# Fitting a nanobody to a strand and helix of ribosomal protein bL9

A site where a β-strand runs beside a helix asks a binder for several kinds of chemistry at once. The strand offers backbone hydrogen bonds, nearby nonpolar side chains need covering, and the helix presents opposite charges close together. Here that site belongs to the large ribosomal subunit protein bL9 from Candidatus Yanofskybacteria, and the binder is a nanobody. All structures and binding effects below are computed predictions, not experimental measurements.

Target sequence: MKVILLQNVKGFGRIGDIKNVSDGYARNFLFPKSMAKVATDGSLKESEALQKKREASSTAEHETAEKAVVMLKDVSLQFSKKSSKTGTMFSSLTKEEIAKETSKLAGMLVDPDMLDLGEHGEHIKHTGEHMITVNLAPGISTQVKISIKSE

Starting nanobody: ELQLVESGGGLVQAGGSLTVSCAASGRTSDLLFMAWSRQAPGKERELVAGITDGGVLAYADTVKGRFTISRDNAKNTLYLQMNSLKPEDTAMYYCAANPATGGGYGSGGPYWGQGTQVTVSG

Backbone model:
Amino acid sequence: MKVILLQNVKGFGRIGDIKNVSDGYARNFLFPKSMAKVATDGSLKESEALQKKREASSTAEHETAEKAVVMLKDVSLQFSKKSSKTGTMFSSLTKEEIAKETSKLAGMLVDPDMLDLGEHGEHIKHTGEHMITVNLAPGISTQVKISIKSE
Amino acid sequence: ELQLVESGGGLVQAGGSLTVSCAASGRTSDLLFMAWSRQAPGKERELVAGITDGGVLAYADTVKGRFTISRDNAKNTLYLQMNSLKPEDTAMYYCAANPATGGGYGSGGPYWGQGTQVTVSG
Repeated sequence: MKVILLQNVKGFGRIGDIKNVSDGYARNFLFPKSMAKVATDGSLKESEALQKKREASSTAEHETAEKAVVMLKDVSLQFSKKSSKTGTMFSSLTKEEIAKETSKLAGMLVDPDMLDLGEHGEHIKHTGEHMITVNLAPGISTQVKISIKSE
Repeated sequence: ELQLVESGGGLVQAGGSLTVSCAASGRTSDLLFMAWSRQAPGKERELVAGITDGGVLAYADTVKGRFTISRDNAKNTLYLQMNSLKPEDTAMYYCAANPATGGGYGSGGPYWGQGTQVTVSG
């Protein structure tokens, strides 16, 4: 049957998409969770309105991301963490912590999944200078210098 | 309502030092981000230095190592210590702040002060 998505569904589609699915998938998964409804001829206008809203949000997101690059470019972010004399930190600096503080400067929400710490993976364990990549939107990213000093 | 008042600007010779301060009053309990920006004549306003409520510091590359931002939360006062000043540091220096309103990203702000002039003769 044809269904219209009422929300983003990971790995399947976006709000406003019309999908052709098995009756069982719709009735046992999508409908009980309010993820979709039956697509009728009357639903096509609703799908168009949802897609228009989605496209306007994507445009605004790109504009916000471009402004955030300007704010983060050529700037060093300095964190203070307790560490040993050799620079090993007692608790690591996580993507979540970096994203939280970066959001305050960028003027937009920076999700931890937008951060690429390179060889550090999910957290940074040592003081000093580190370069990370912030992926703000498709095709819009910047490198940010992270400076970690011992408290 | 949040108010920001800058002070400490003035004329200084190249290589000199100056400290500017910004007193925040009114609604000061949830300031997520405070910063100094500057604007030279004919140029756009640029971020100089910032500090978050979590203690994370931001510096423009052009001032890193010469300028130090600090915040006294008990006095609601932001400081910028400027050393090794150059003629290109000449600008109006503005204090800015973002209070928290749920999400903390540009909500209700930024609030700006009136600015304090820093002039570096060279």

Numbering is sequential along each chain, with no antibody scheme. At the start, the nanobody's second binding loop, CDR2, pairs with the target strand at Ser76 and Gln78 and meets the helix at Glu101, Lys104 and Leu105. CDR1 and CDR3 also reach the helix. Each round makes substitutions in the working design, the best sequence so far, and is judged against it.

## CDR2 and the surrounding loops

What happens with T52N in CDR2? Predicted affinity is much lower, and the substitution is dropped. The nanobody's Thr52 hydrogen-bonds to target Glu101 while resting against Lys104, but with asparagine no reliable bound arrangement emerges. Asparagine can also form hydrogen bonds, so polarity alone is probably not enough here.

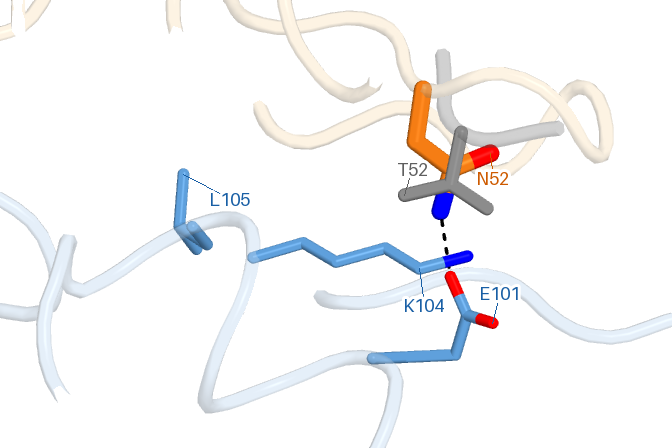
T52N near target Glu101, Lys104 and Leu105, with the old side chain in gray, the new one in orange and target residues in blue. Each close-up shows one of several predicted models, with close polar atoms joined by dashes; some don't hold up in repeat predictions, and the text doesn't count them.

How do G54H and Y59N, both in CDR2, fare together? The pair is predicted to be neutral and is not kept. Gly54 only grazes target Glu101 and Lys104, whereas histidine hydrogen-bonds to both. Asn59 preserves tyrosine's bond to target Ser76, which runs between backbones. Elsewhere, the nanobody's Asn98 gains bonds to the helix backbone while its Asp61 loses contact with target Asp74, so gains and losses may cancel.

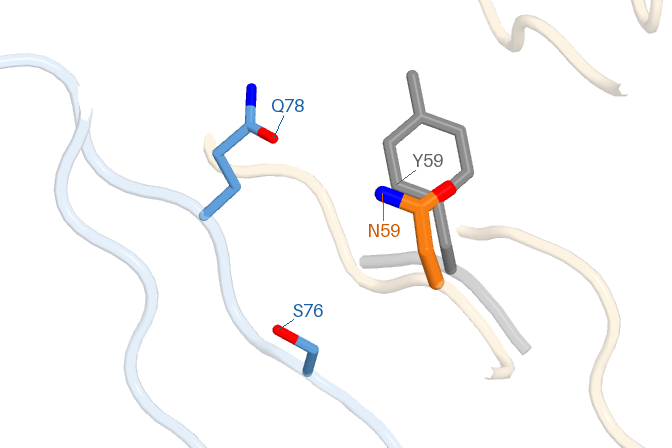
Y59N beside target Ser76 and Gln78.

What about replacing two aromatics, with F33R in CDR1 and Y105T in CDR3? Predicted affinity is about the same, and the working design stands. Arg33 lies against target Leu105 as phenylalanine does, plausibly using its hydrocarbon stem. Thr105 gives up tyrosine's contacts with target Ser103, Gly107 and Met108, while the nanobody's Thr52 picks up contact with target Leu105. Neither ring seems essential in this combination.

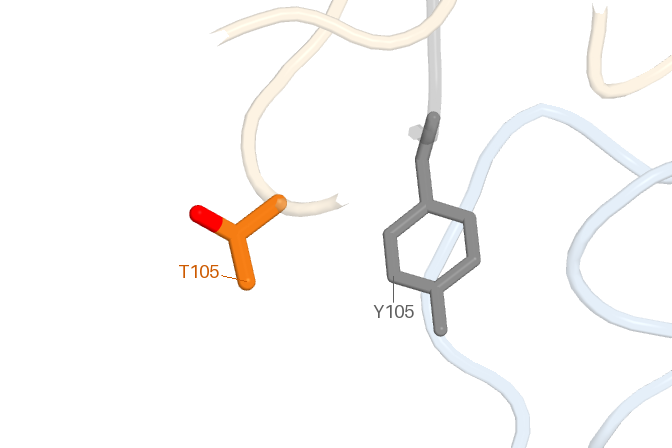
Y105T, with the old nanobody superimposed on the new pose.

Does T52K suit the charged helix? It is predicted to be strongly deleterious, so threonine stays. Thr52's contacts with target Glu101 and Lys104 give way to a complex that cannot be modelled with confidence. Lysine could in principle pair with the glutamate, but it is probably too long for this spot and would bring positive charge close to Lys104.

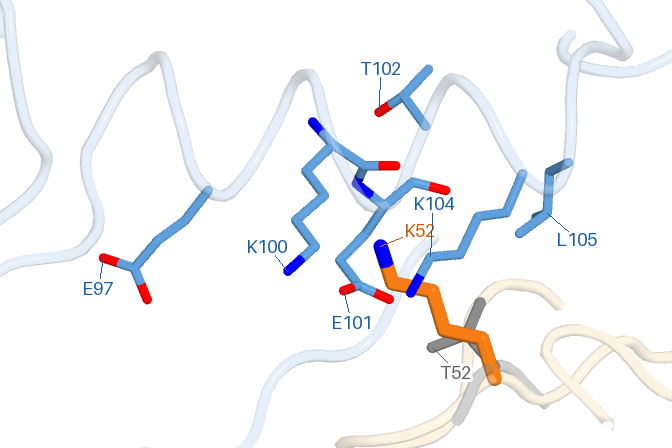
T52K laid onto the earlier design's pose, among target residues including Glu101, Lys104 and Leu105.

What does L32V do in CDR1? Predicted affinity is higher, and Val32 enters the working design. Leu32 only brushes target Lys104, while the shorter valine settles against it. Lysine has a nonpolar stem beneath its charged tip, and a compact, branched side chain may fit that surface more comfortably.

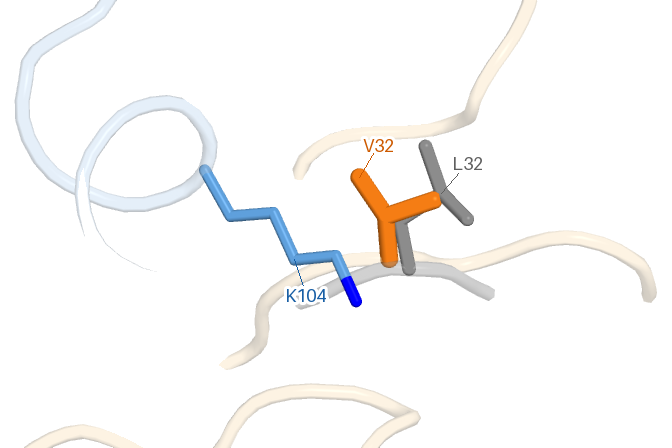
L32V next to target Lys104.

## CDR2 between helix and strand

How does a negative charge, T52D, behave? Predicted affinity falls sharply, and the change is set aside. Asp52 forms a salt bridge with target Lys104, but threonine's hydrogen bond to Glu101 is replaced by a close approach of like charges. The nanobody's Lys64 also loses its contact with target Ser76. Attracting one of the helix's charges apparently comes with repelling the other.

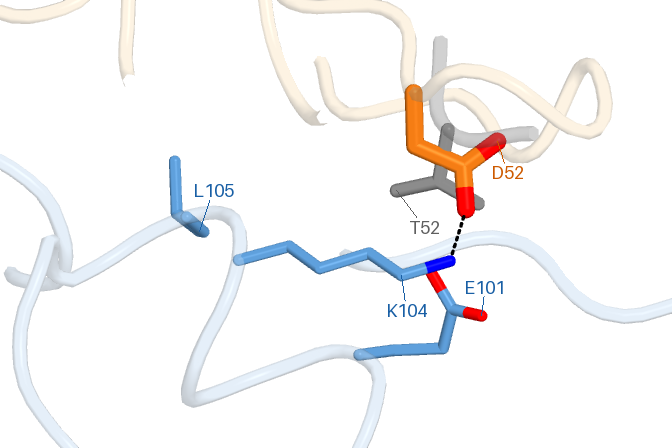
T52D with target Glu101, Lys104 and Leu105.

What comes of adding a methyl group through G55A? This is predicted to be highly deleterious, and glycine is retained. Gly55 scarcely meets target Gln78, yet the alanine variant has no dependable placement on the target. So slight a contact does not explain the loss. The CDR2 turn may need a backbone shape that glycine adopts more easily.

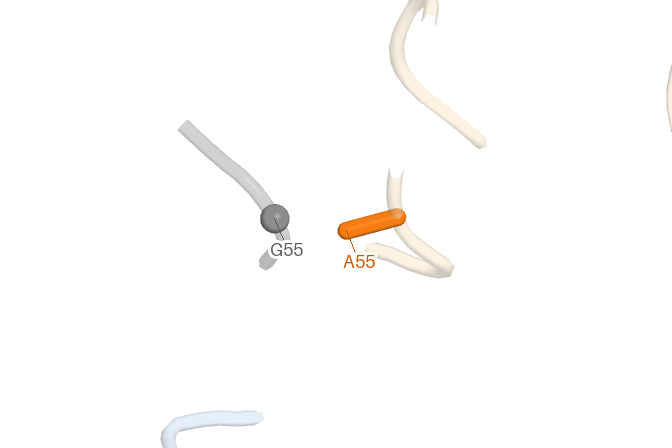
G55A in the nanobody's CDR2.

And V56D, one position along? Predicted affinity is far lower, leaving the working design as it is. Val56 nestles against target Phe79 and Glu101, spanning strand and helix, and with aspartate no convincing complex forms. A carboxylate here would probably have to shed water beside an aromatic ring while facing another negative charge.

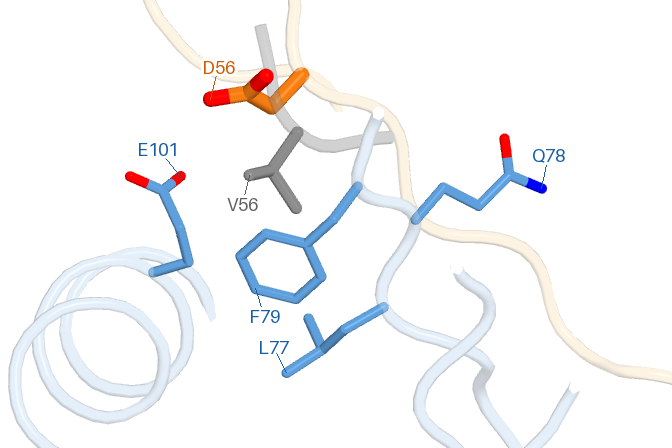
V56D near target Leu77, Gln78, Phe79 and Glu101.

## In and around the helix contact

Does L31I, which moves a side-chain branch in CDR1, make a difference? It is predicted to be beneficial and joins Val32 in the working design. Neither leucine nor isoleucine touches the target consistently. The nanobody's Ala58 even loosens from target Leu105, as does its Tyr105 from target Gly107. The contacts do not account for the gain, though an effect on loop shape is possible.

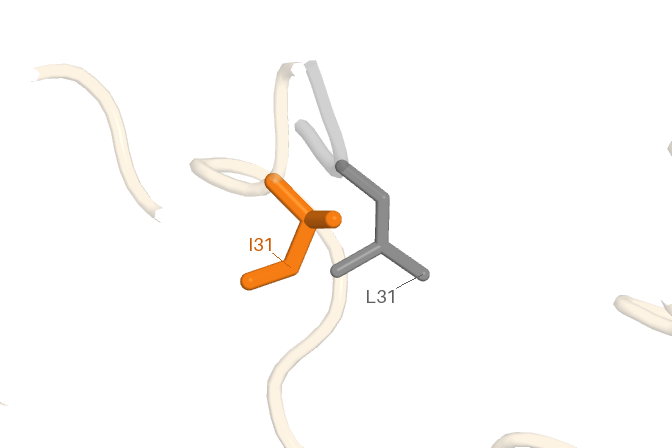
L31I in the nanobody's CDR1.

What if T52V exchanges threonine's hydroxyl for a methyl? The predicted effect is strongly deleterious, and Thr52 remains. Valine has nearly the same shape, but it cannot hydrogen-bond to target Glu101 and only skims that residue and Lys104. Packing by the nanobody's Leu57 on target Gln78, and by its Asp61 on target Asp74, also disappears. Taken with asparagine, lysine and aspartate, this suggests that the position needs both a compact shape and an uncharged hydrogen-bond donor.

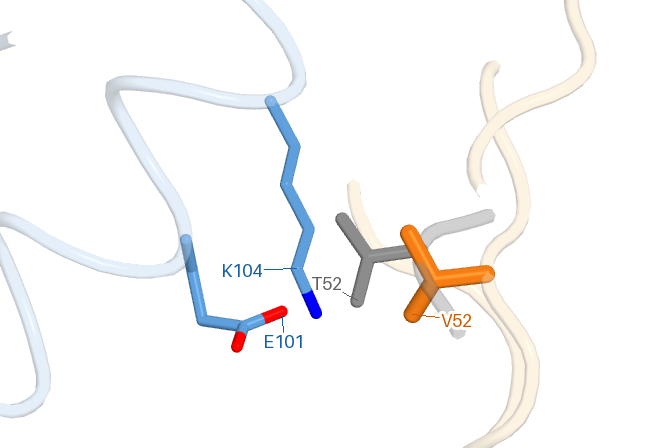
T52V facing target Glu101 and Lys104.

## CDR3 and the strand edge

How does CDR3 respond to P99L? The substitution is predicted to be neutral and is not carried forward. Neither proline nor leucine makes lasting contact with the target, and the loop seems able to do without proline's rigidity here.

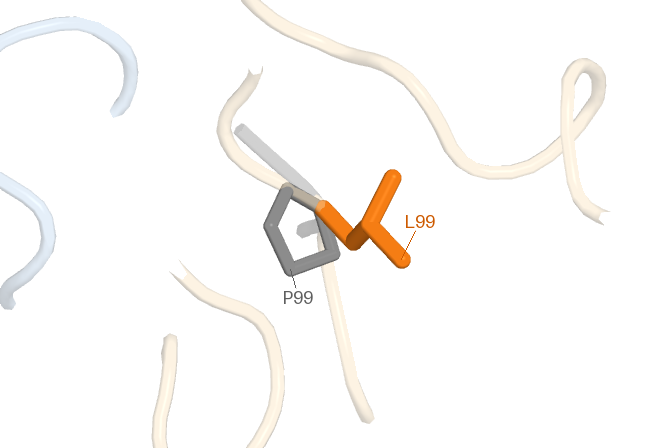
P99L in the nanobody's CDR3.

What follows from pairing A58Y in CDR2 with T101L in CDR3? Predicted affinity drops steeply, and both are discarded. Ala58 sits lightly against target Val75, Ser76, Leu77 and Leu105, while Thr101 has no regular partner. The variant cannot be placed reliably. Crowding by tyrosine in an alanine-sized space is a plausible cause, but this round does not separate the two substitutions.

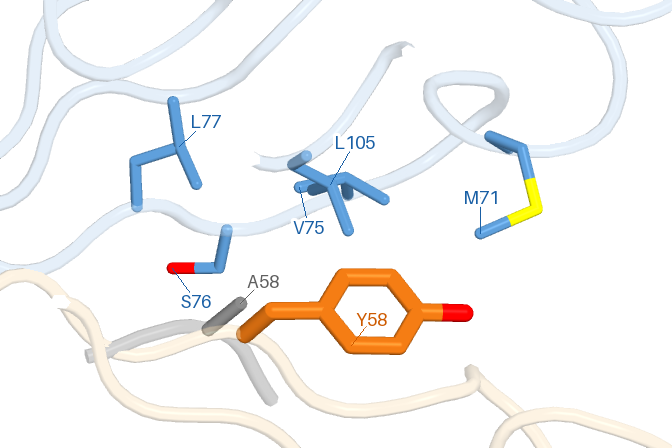
A58Y among target Met71, Val75, Ser76, Leu77 and Leu105.

What is the effect of replacing two CDR3 glycines through G102R and G109N? Together they are predicted to be beneficial, and the working design takes on both. Neither position engages the target steadily before or after, but the nanobody's Gly106 gains a backbone hydrogen bond to target Ser103. Losing flexible glycines may favor a loop shape that allows this bond, although neither substitution can be credited alone.

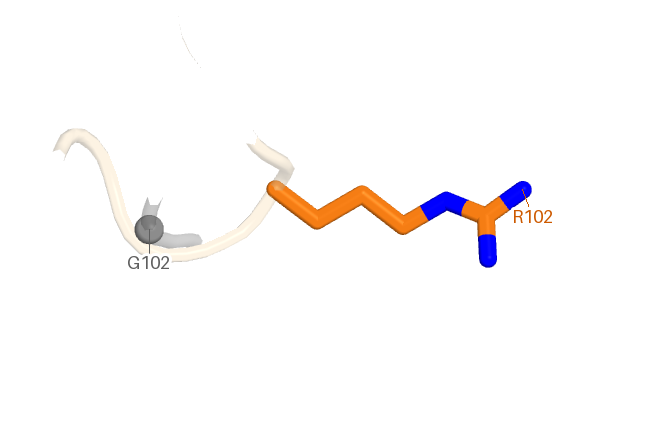
G102R, with the old nanobody overlaid on the new pose.

How do V56P and L57V fare along the target strand? Predicted affinity is much lower, so neither is adopted. Pro56 still lies against target Phe79 and Glu101, and Val57 keeps leucine's backbone bond and packing with Gln78. The contacts therefore leave the loss unexplained. Proline might strain the paired backbone, but valine could also contribute.

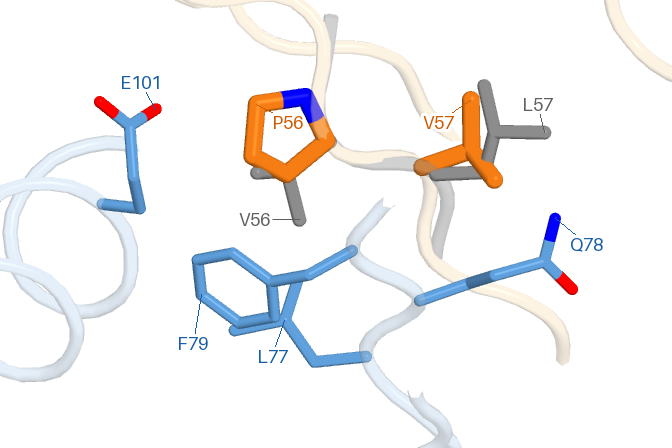
V56P and L57V alongside target Leu77, Gln78, Phe79 and Glu101.

What happens when Y105F and S107L make CDR3 less polar? Predicted affinity is essentially unchanged, and the working design stays. Tyr105 contacts target Ser103, Met108 and Leu109, of which phenylalanine keeps only Leu109. Leu107, like the serine it replaces, hardly reaches target Gly107. The backbone bond from the nanobody's Gly106 to target Ser103 is lost too, which cautions against treating it as the whole reason for the earlier gain.

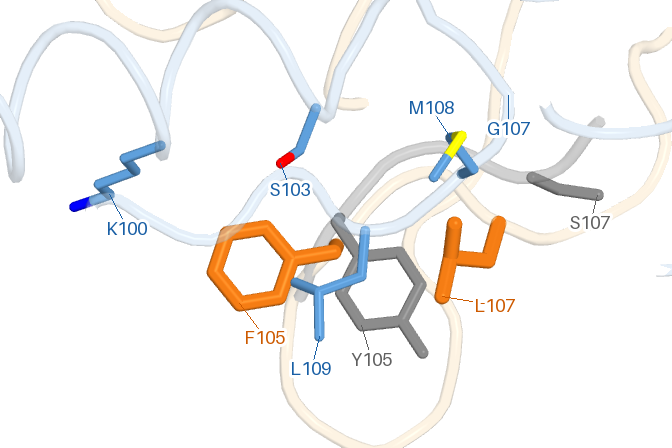
Y105F and S107L near target Lys100, Ser103, Gly107, Met108 and Leu109.

## The whole interface

The best design in the series carries L31I, L32V, G102R and G109N. Its predicted affinity is much higher than the starting nanobody's, and its interface is modelled with confidence.

Final nanobody: ELQLVESGGGLVQAGGSLTVSCAASGRTSDIVFMAWSRQAPGKERELVAGITDGGVLAYADTVKGRFTISRDNAKNTLYLQMNSLKPEDTAMYYCAANPATRGGYGSGNPYWGQGTQVTVSG

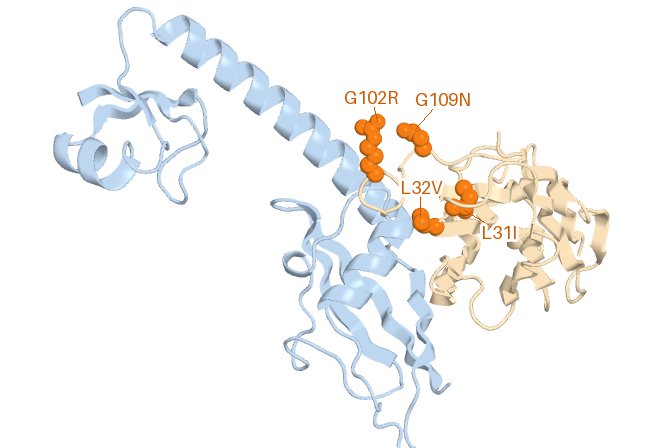
The final complex, with the target in pale blue, the nanobody in pale orange and side chains that differ from the start as orange spheres.

The predictions favor a binder anchored by CDR2. On the helix side, that means a compact hydroxyl-bearing Thr52 against target Glu101 and Lys104, with Asp53 forming a salt bridge to the lysine. On the strand side, it means glycine at 55, a nonpolar valine at 56 and probably a small residue at 58, while the backbones of 57 and 59 pair with target Gln78 and Ser76. Framework residues Leu47, Asp61 and Lys64 extend the modelled interface, though they are not varied here.

Around that core, the predictions favor valine at 32 against target Lys104, isoleucine at 31, and Arg102 together with Asn109. Binder positions 33, 54, 59, 99, 105 and 107 appear tolerant in the variants tried. The changes to avoid are charge, extra length or loss of the hydroxyl at 52, even a methyl at 55, and an acid at 56. Proline at 56 and bulk at 58 are also suspect, although each is seen only alongside another substitution.